A glycine sits in a loop just past the end of a helix, and with no side chain to cover it, its backbone lies open to a binder. It belongs to our target, a transcriptional regulator of the polyamine metabolism genes from Enterobacterales. All structures and binding outcomes here are computed, not measured.

The target: MSDEGLAPGKRLSEIRQQQGLSQRRAAELSGLTHSAISTIEQDKVSPAISTLQKLLKVYGLSLSEFFSEPENLMSRRSSLIRTT

The starting nanobody: QVQLVESGGGSVQAGGSLRLSCAASGYTSSIRRIGWFRQAPGKEREGVAALMVRNDVTYYADSVKGRFTVSLDNAKNTVYLQMNSLKPEDTALYYCAATNRKLGIILAAEGYNYWGQGTQVTVSA

The two are predicted to dock like this:
């Protein structure tokens, strides 16, 4: 998963922002510290699966949904599927 | 495909309480978030509270934290908004909203695609 070239921190940051949550609000809701979220989002650490699950719970996503193709509010998502 | 019907609105004096209900019908198993919004005369519609259906995480606007509680009764397909310590500035038309989308700003109207017709709450001084 972490060896496949995707940067999970950037995707986590994009998801948080699409939900309209600040890092501080996400920290409050997940039980993580603000600095932990910042460090994870910058891809400076690989979060444990349990930590990732805490964040995804706050964002309303499952692990499988997180690792599927990105969702976009502007309806441009499905074109990425067709390149495979 | 999803219908939402609010009830429980009314008039109350400041400091009082009301409980709003939102009955959902139709294809409700697809709903991911349910929220409460309000619109006061001359103001824009604002998000008040929301709930993630599967994991019960709740979200509140700062103006209502500690006073309002959102909850879900899955068996009845009904969402409640318990409003305590009401203030005149809480006077508004209150809407229930729902979405099947995975993502969207949790307390913004743009994140929701099913809407009720609203129930009036009036708080007198």
């Amino acid at each position: 998963m972490s060896d496949e070239g995707l940067a999970p921190g950037k995707r986590l940051s994009e998801i948080r922002q699409q939900q309209g949550l600040s890092q501080r609000r996400a920290a409050e809701l997940s039980g993580l510290t603000h600095s932990a979220i910042s460090t994870i989002e910058q891809d400076k650490v690989s979060p444990a699966i349990s930590t990732l699950q805490k964040l995804l719970k706050v964002y309303g996503l499952s692990l499988s949904e997180f690792f599927s193709e990105p969702e976009n509010l502007m309806s441009r998502r499905s074109s990425l599927i067709r390149t495979t | 495909q999803v219908q939402l019907v609010e009830s429980g609105g009314g008039s109350v004096q400041a400091g009082g309480s009301l409980r709003l209900s939102c009955a959902a019908s139709g294809y409700t198993s697809s709903i991911r978030r349910i929220g409460w919004f309000r619109q006061a005369p001359g103001k824009e519609r604002e998000g008040v509270a929301a709930l993630m259906v599967r994991n019960d995480v709740t979200y509140y606007a700062d103006s209502v934290k500690g006073r309002f509680t959102v909850s879900l009764d899955n068996a009845k397909n009904t969402v409640y908004l318990q409003m305590n310590s009401l203030k005149p500035e809480d006077t508004a038309l209150y809407y229930c909203a729902a979405t099947n989308r995975k993502l969207g700003i949790i307390l913004a109207a743009e994140g929701y695609n099913y809407w009720g017709q609203g129930t009036q709450v009036t708080v007198s001084a």

Numbering runs sequentially along each chain, with no antibody scheme. The glycine is target G60. Binder M52 rests against it, while R32 in CDR1 hydrogen-bonds to its backbone and forms a salt bridge with target E65. In CDR2, binder N55 and V57 lean on target K57, and binder Y59 reaches target L29 and V58. CDR3 runs along target residues 18 to 21, pairing backbone with backbone. Each variant changes the best binder so far, the incumbent, and is judged against it.

The first variant changes R to K at position 54, I to R at position 105 and L to F at position 107, and the binder is now predicted to bind more readily. Position 54 has no lasting contact either way. R105 does what the isoleucine did, pairing its backbone with target Q18 and lying against Q19 and G20, while F107 just grazes target R25. So little differs that the contacts do not explain the gain. All three changes carry forward.

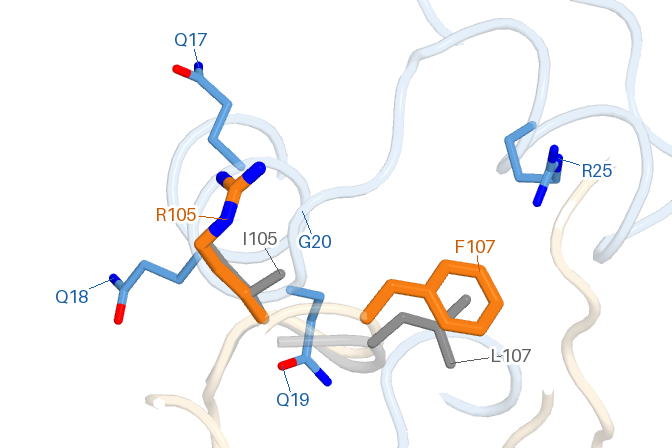
I to R at position 105 and L to F at position 107, old side chains gray and new ones orange, with target Q17 to G20 and R25 in blue. These views use one predicted model apiece and draw its polar contacts as dashes; the description keeps to bonds found in a majority of the models.

With R to G at position 101 and A to S at position 108, predicted affinity improves. Neither CDR3 position holds a contact before or after, but binder L103 moves off target I15, Q18 and L61 and onto G60. The effect may therefore be indirect, through the shape of the loop. This becomes the incumbent.

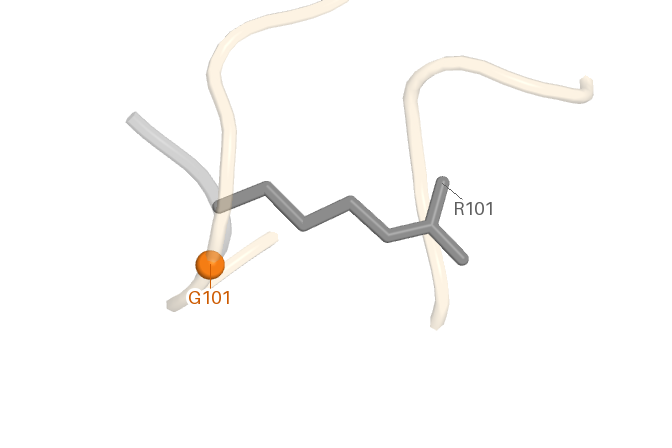
R to G at position 101, with no target residue near enough to draw.

The variant with M to Y at position 52, R to H at position 105 and I to T at position 106 is modelled as a severely compromised binder. It cannot be placed reliably, so we have only the old contacts to go on. Tyrosine may be too bulky where M52 meets target G60, and threonine offers less nonpolar surface where I106 covers target Q19 and L21.

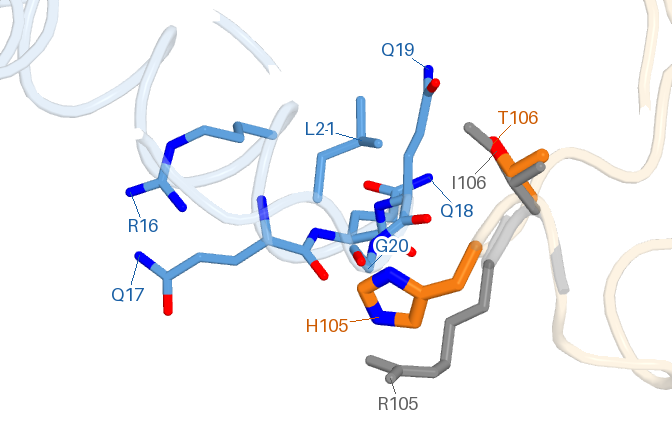
R to H at position 105 and I to T at position 106, overlaid on the earlier pose beside target R16 to L21.

Change N to D at position 55 and I to E at position 106, and the binder is expected to bind far less readily. No dependable pose emerges. N55 had hydrogen-bonded to the backbone of target K57, and aspartate lacks its donor group. Glutamate would put a charge against the nonpolar target L21. Either could account for the loss.

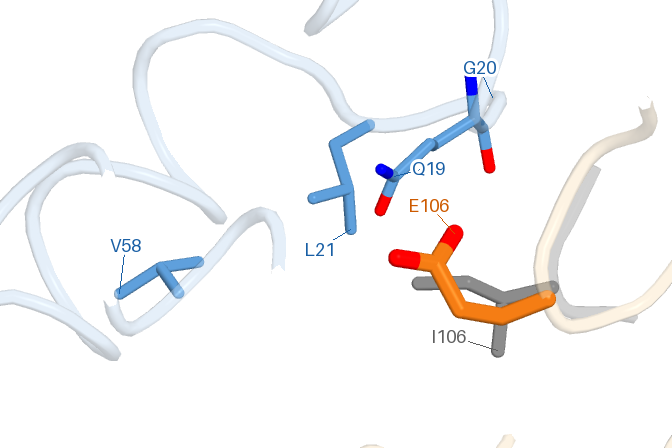
I to E at position 106, overlaid on the earlier pose near target Q19, L21 and V58.

For L to M at position 103 and I to L at position 106, computed affinity falls sharply. M103 still touches target G60, and L106 keeps both the backbone bond to target Q19 and the contact with L21, but neither packs against Q19 any longer. These conservative changes suggest that the fit around that glutamine depends on shape as well as hydrophobicity.

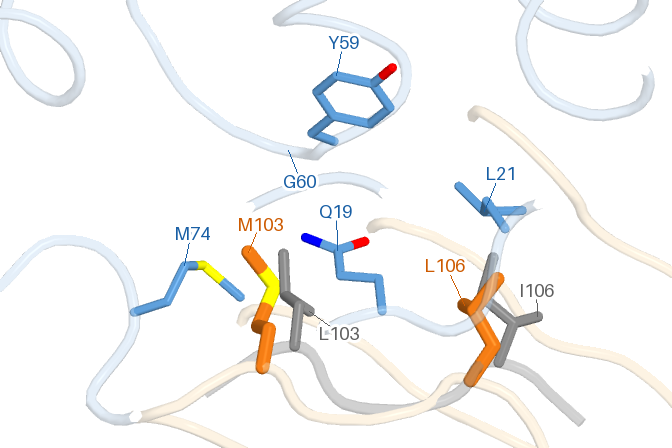
L to M at position 103 and I to L at position 106, with target Q19, L21 and G60.

The variant with N to Q at position 55 and R to Q at position 105 comes out as an improved binder in the prediction. The longer Q55 gives up the hydrogen bond to target K57 but lies across both K57 and G60. Q105 keeps its backbone pairing with target Q18 and trades packing on Q19 and G20 for hydrogen bonds to the backbone of Q17 and Q18. An amide plausibly suits that helix end, where backbone groups lack partners, though the credit cannot be divided. Both changes join the incumbent.

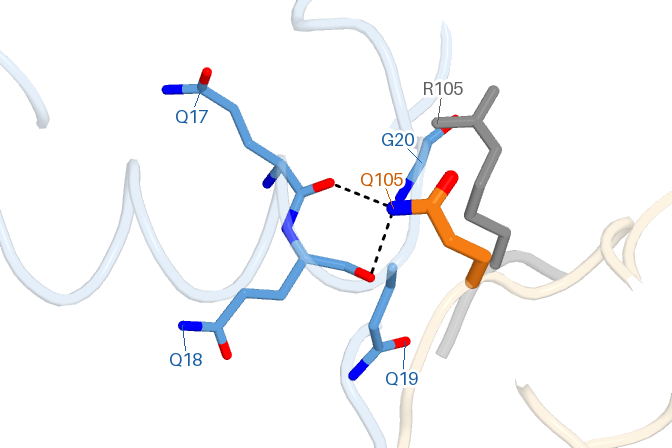
R to Q at position 105, beside target Q17, Q18, Q19 and G20.

After R to S at position 32 and Y to F at position 59, the binder is predicted to bind much less readily, and its placement is uncertain. Serine is presumably too short to reach target G60 and has no charge to offer E65. Phenylalanine keeps the ring that lies on target L21 and L29 but lacks the hydroxyl that bonds to the backbone of V58.

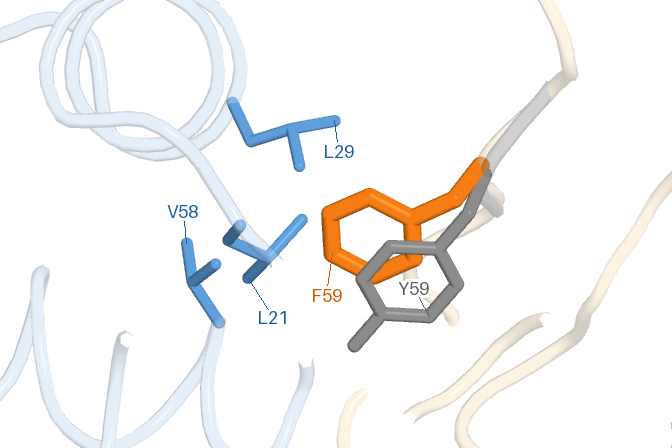
Y to F at position 59, overlaid on the earlier pose with target L21, L29 and V58.

With T to V at position 58 and G to L at position 104, modelled affinity is far worse. There is no trustworthy pose to read. In the incumbent, T58 only brushes target L29, and G104 only brushes target Q18 and Q19. A glycine can matter for the backbone turn it allows, however, so leucine might distort or crowd CDR3.

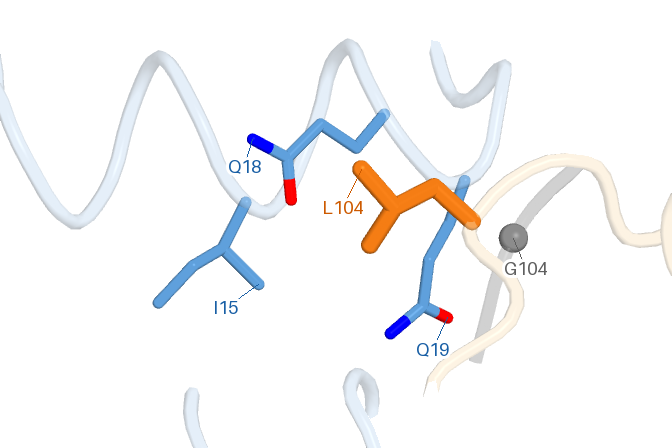
G to L at position 104, overlaid on the earlier pose near target I15, Q18 and Q19.

Changing Y to D at position 59 and G to S at position 104 gives a much weaker predicted binder, with no settled position on the target. Aspartate removes the ring from target L21 and L29 and offers those leucines a charge instead. That seems a poor match, although the glycine is lost here too.

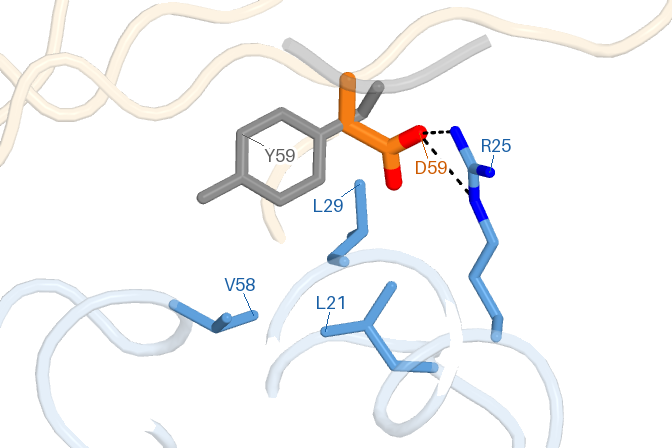
Y to D at position 59, with target L21, R25, L29 and V58.

Take Y to F at position 59, G to A at position 101 and L to Y at position 103, and the binder is expected to bind less readily. F59 sits on target L21, L29 and V58 but loses the hydrogen bond, and A101 makes no lasting contact. Y103 leaves target G60 for I15, Q18, L61 and E69, hydrogen-bonding to the last, and binder M52 and K102 also pick up contacts. The additions apparently fail to repay what is lost, perhaps the tyrosine's bond or the preferred loop shape.

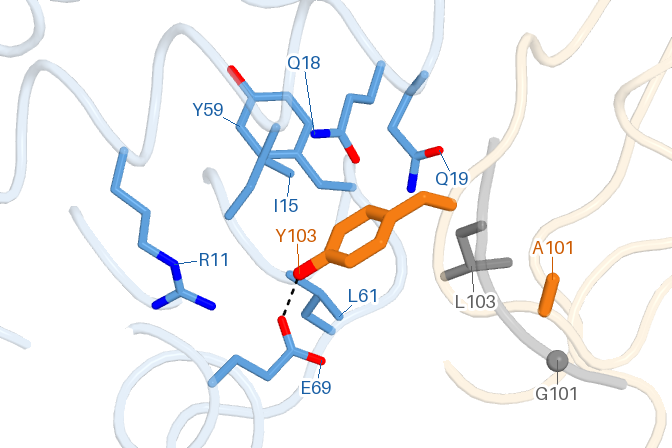
L to Y at position 103 and G to A at position 101, with target I15, Q18, L61 and E69.

For R to M at position 32 and Y to A at position 59, predicted affinity drops steeply. The complex cannot be modelled with confidence. Methionine has much of arginine's length but cannot form the salt bridge to target E65, and alanine would leave target L21 and L29 largely uncovered.

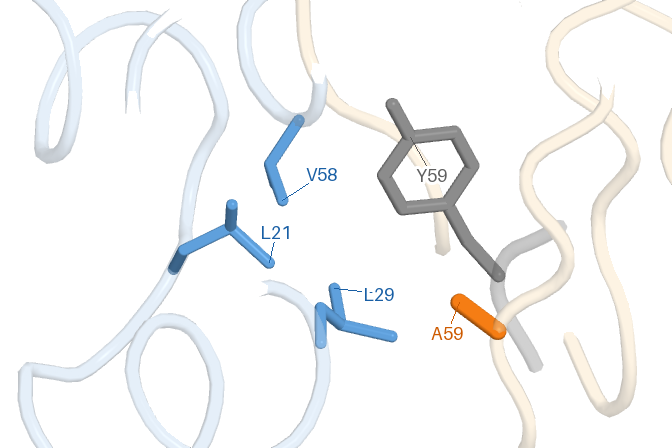
Y to A at position 59, facing target L21, L29 and V58.

The variant with Q to Y at position 55, G to R at position 101 and K to P at position 102 is computed to be a weaker binder. Y55 adds target L61 to K57 and G60, while R101 finds no steady partner. Where K102 skimmed target Q18 and M74, P102 touches L73 and makes a backbone hydrogen bond to Q19. Binder G104 also bonds to target Q19, L103 shifts from target G60 to Q19 and L61, and binder V57 loses target K57. With gains and losses so mixed, no single cause stands out.

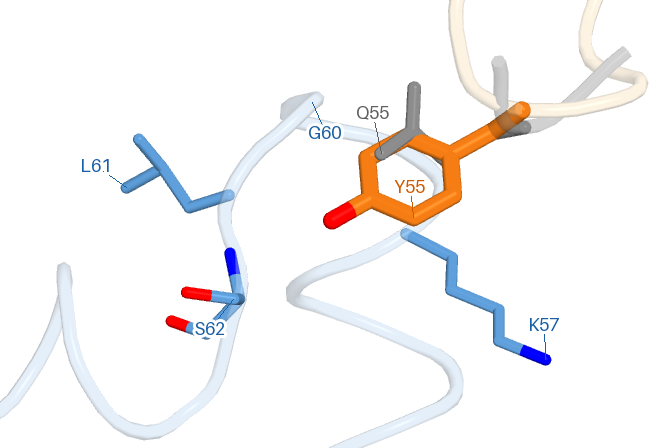
Q to Y at position 55, beside target K57, G60, L61 and S62.

With R to S at position 32 and Y to Q at position 59, the binder is predicted to engage the target far less readily, and it finds no convincing pose. Glutamine can hydrogen-bond, but is probably a poor substitute for a flat ring on target L21 and L29. The arginine that tied down target G60 and E65 is missing as well.

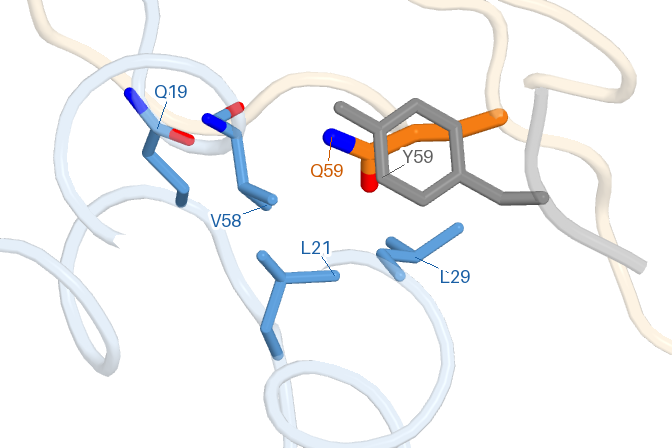
Y to Q at position 59, with target Q19, L21, L29 and V58.

On changing Y to R at position 59 and L to N at position 103, expected affinity worsens greatly. The pose is unreliable, but both changes put polar groups where the incumbent packs, on the target's two leucines and on G60 respectively. The new arginine might also be repelled by target R25.

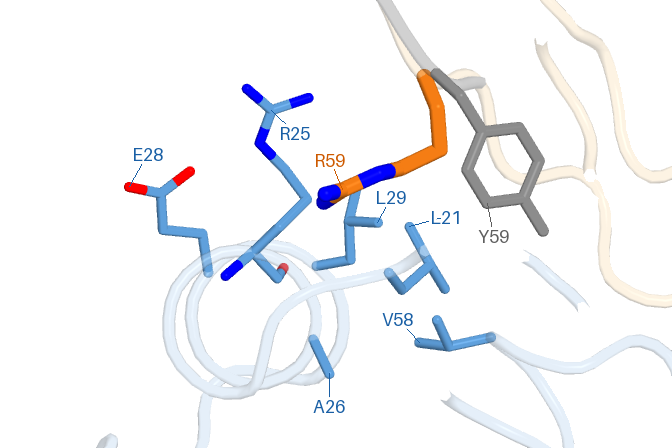
Y to R at position 59, overlaid on the earlier pose near target L21, R25, E28 and L29.

The variant with Q to N at position 55 and G to R at position 101 is modelled as a poorer binder. Both changes restore starting residues. N55 regains its bond to the backbone of target K57 but loses G60. R101 again holds no contact, yet binder L103 slides from target G60 to I15, Q18 and Q19. L103 has left G60 in both variants that restore this arginine, which hints that position 101 steers the loop.

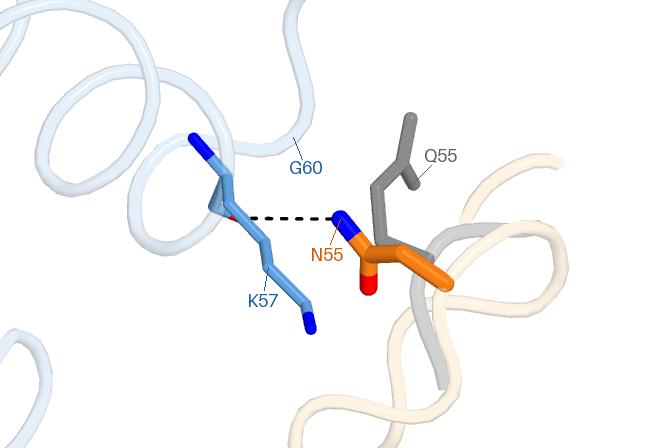
Q to N at position 55, with the old binder overlaid on the new pose beside target K57 and G60.

Change R to A at position 33, G to V at position 101 and K to Y at position 102, and the binder is computed to bind far less readily. No firm pose results, and the old contacts explain little: R33 only grazes target Q19, K102 grazes target Q18 and M74, and G101 has no steady partner. A disturbed CDR3 conformation is one possibility.

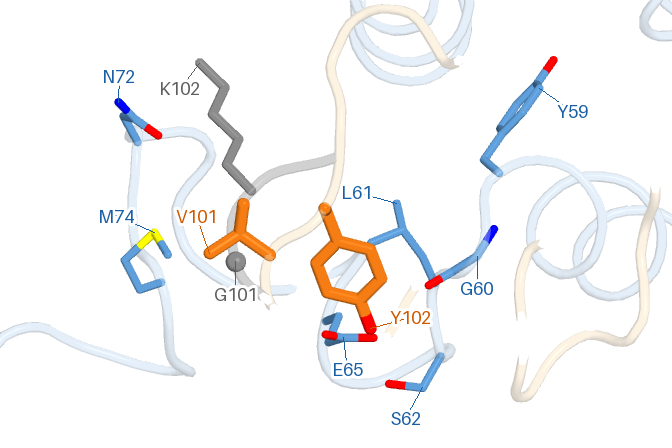
K to Y at position 102 and G to V at position 101, overlaid on the earlier pose near target L61, E65 and M74.

With R to P at position 33, G to L at position 104 and I to L at position 106, predicted affinity is much lower, and the binder cannot be placed securely. All three old residues border target Q19, I106 most firmly. Leucine at 104 and leucine at 106 have each accompanied a large loss before, and proline may also strain the backbone next to binder R32.

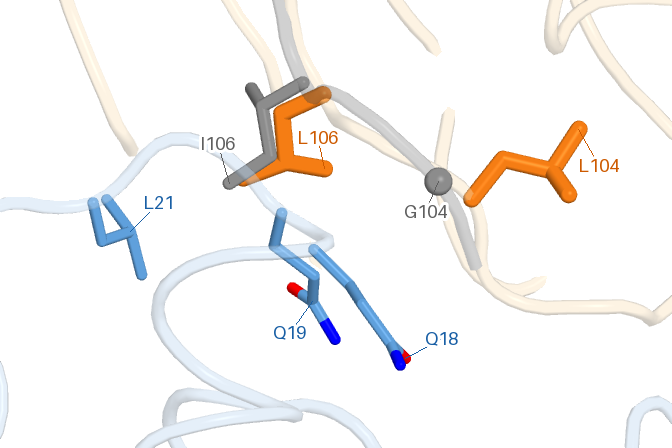
I to L at position 106 and G to L at position 104, overlaid on the earlier pose with target Q18, Q19 and L21.

The variant with R to S at position 32 and T to F at position 58 is predicted to be a badly compromised binder, without a credible pose. Here binder Y59 is intact, which strengthens the case that the arginine's bonds to target G60 and E65 matter in themselves. Still, a bulky ring where T58 just reaches target L29 could do its own damage.

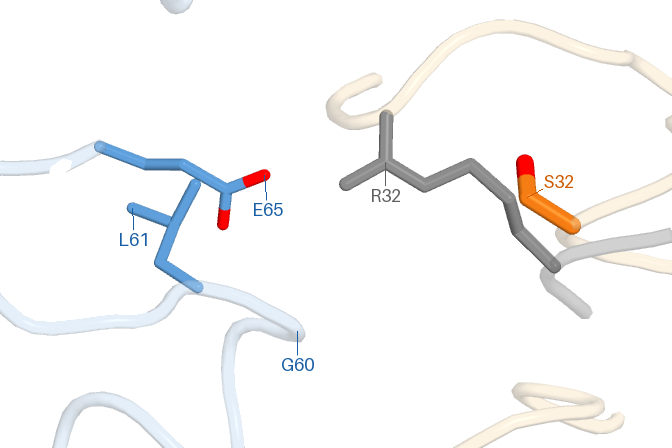
R to S at position 32, with target G60, L61 and E65.

The best design overall is therefore the sixth variant, carrying K54, Q55, G101, Q105, F107 and S108. It is predicted to bind far better than the start, and its interface is modelled with confidence.

Its sequence: QVQLVESGGGSVQAGGSLRLSCAASGYTSSIRRIGWFRQAPGKEREGVAALMVKQDVTYYADSVKGRFTVSLDNAKNTVYLQMNSLKPEDTALYYCAATNGKLGQIFSAEGYNYWGQGTQVTVSA

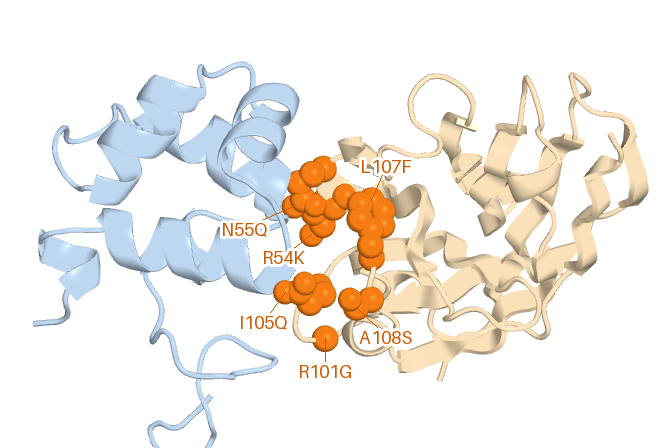
The whole final complex, target pale blue and binder pale orange, with side chains that differ from the start as orange spheres.

What the predictions favor is a binder that satisfies this target's exposed backbone and covers the nonpolar surface beside it. Since no change was tried alone, each preference is an inference. Around target G60, they favor arginine at binder position 32, bonding to the backbone and pairing with target E65, with M52, Q55 and L103 packed against the glycine and V57 on target K57. At binder position 59 they favor tyrosine, with its ring on target L21 and L29 and its hydroxyl on the backbone of V58. Nearby, framework D62 and K65, never varied, form salt bridges with target R25 and E28.

Along target Q17 to L21, the favored CDR3 pairs backbone with backbone, presenting an amide at 105 and the branched, nonpolar isoleucine at 106, while glycines at 101 and 104 probably let the loop settle. The predictions argue against removing the charge at 32, replacing the tyrosine at 59, adding a side chain at 104, or substituting I106, even with leucine. Nor do they favor bulk simply because it adds contacts: the variants with tyrosine at 55 or 103 reach more of the target from those positions and are still predicted to bind less well.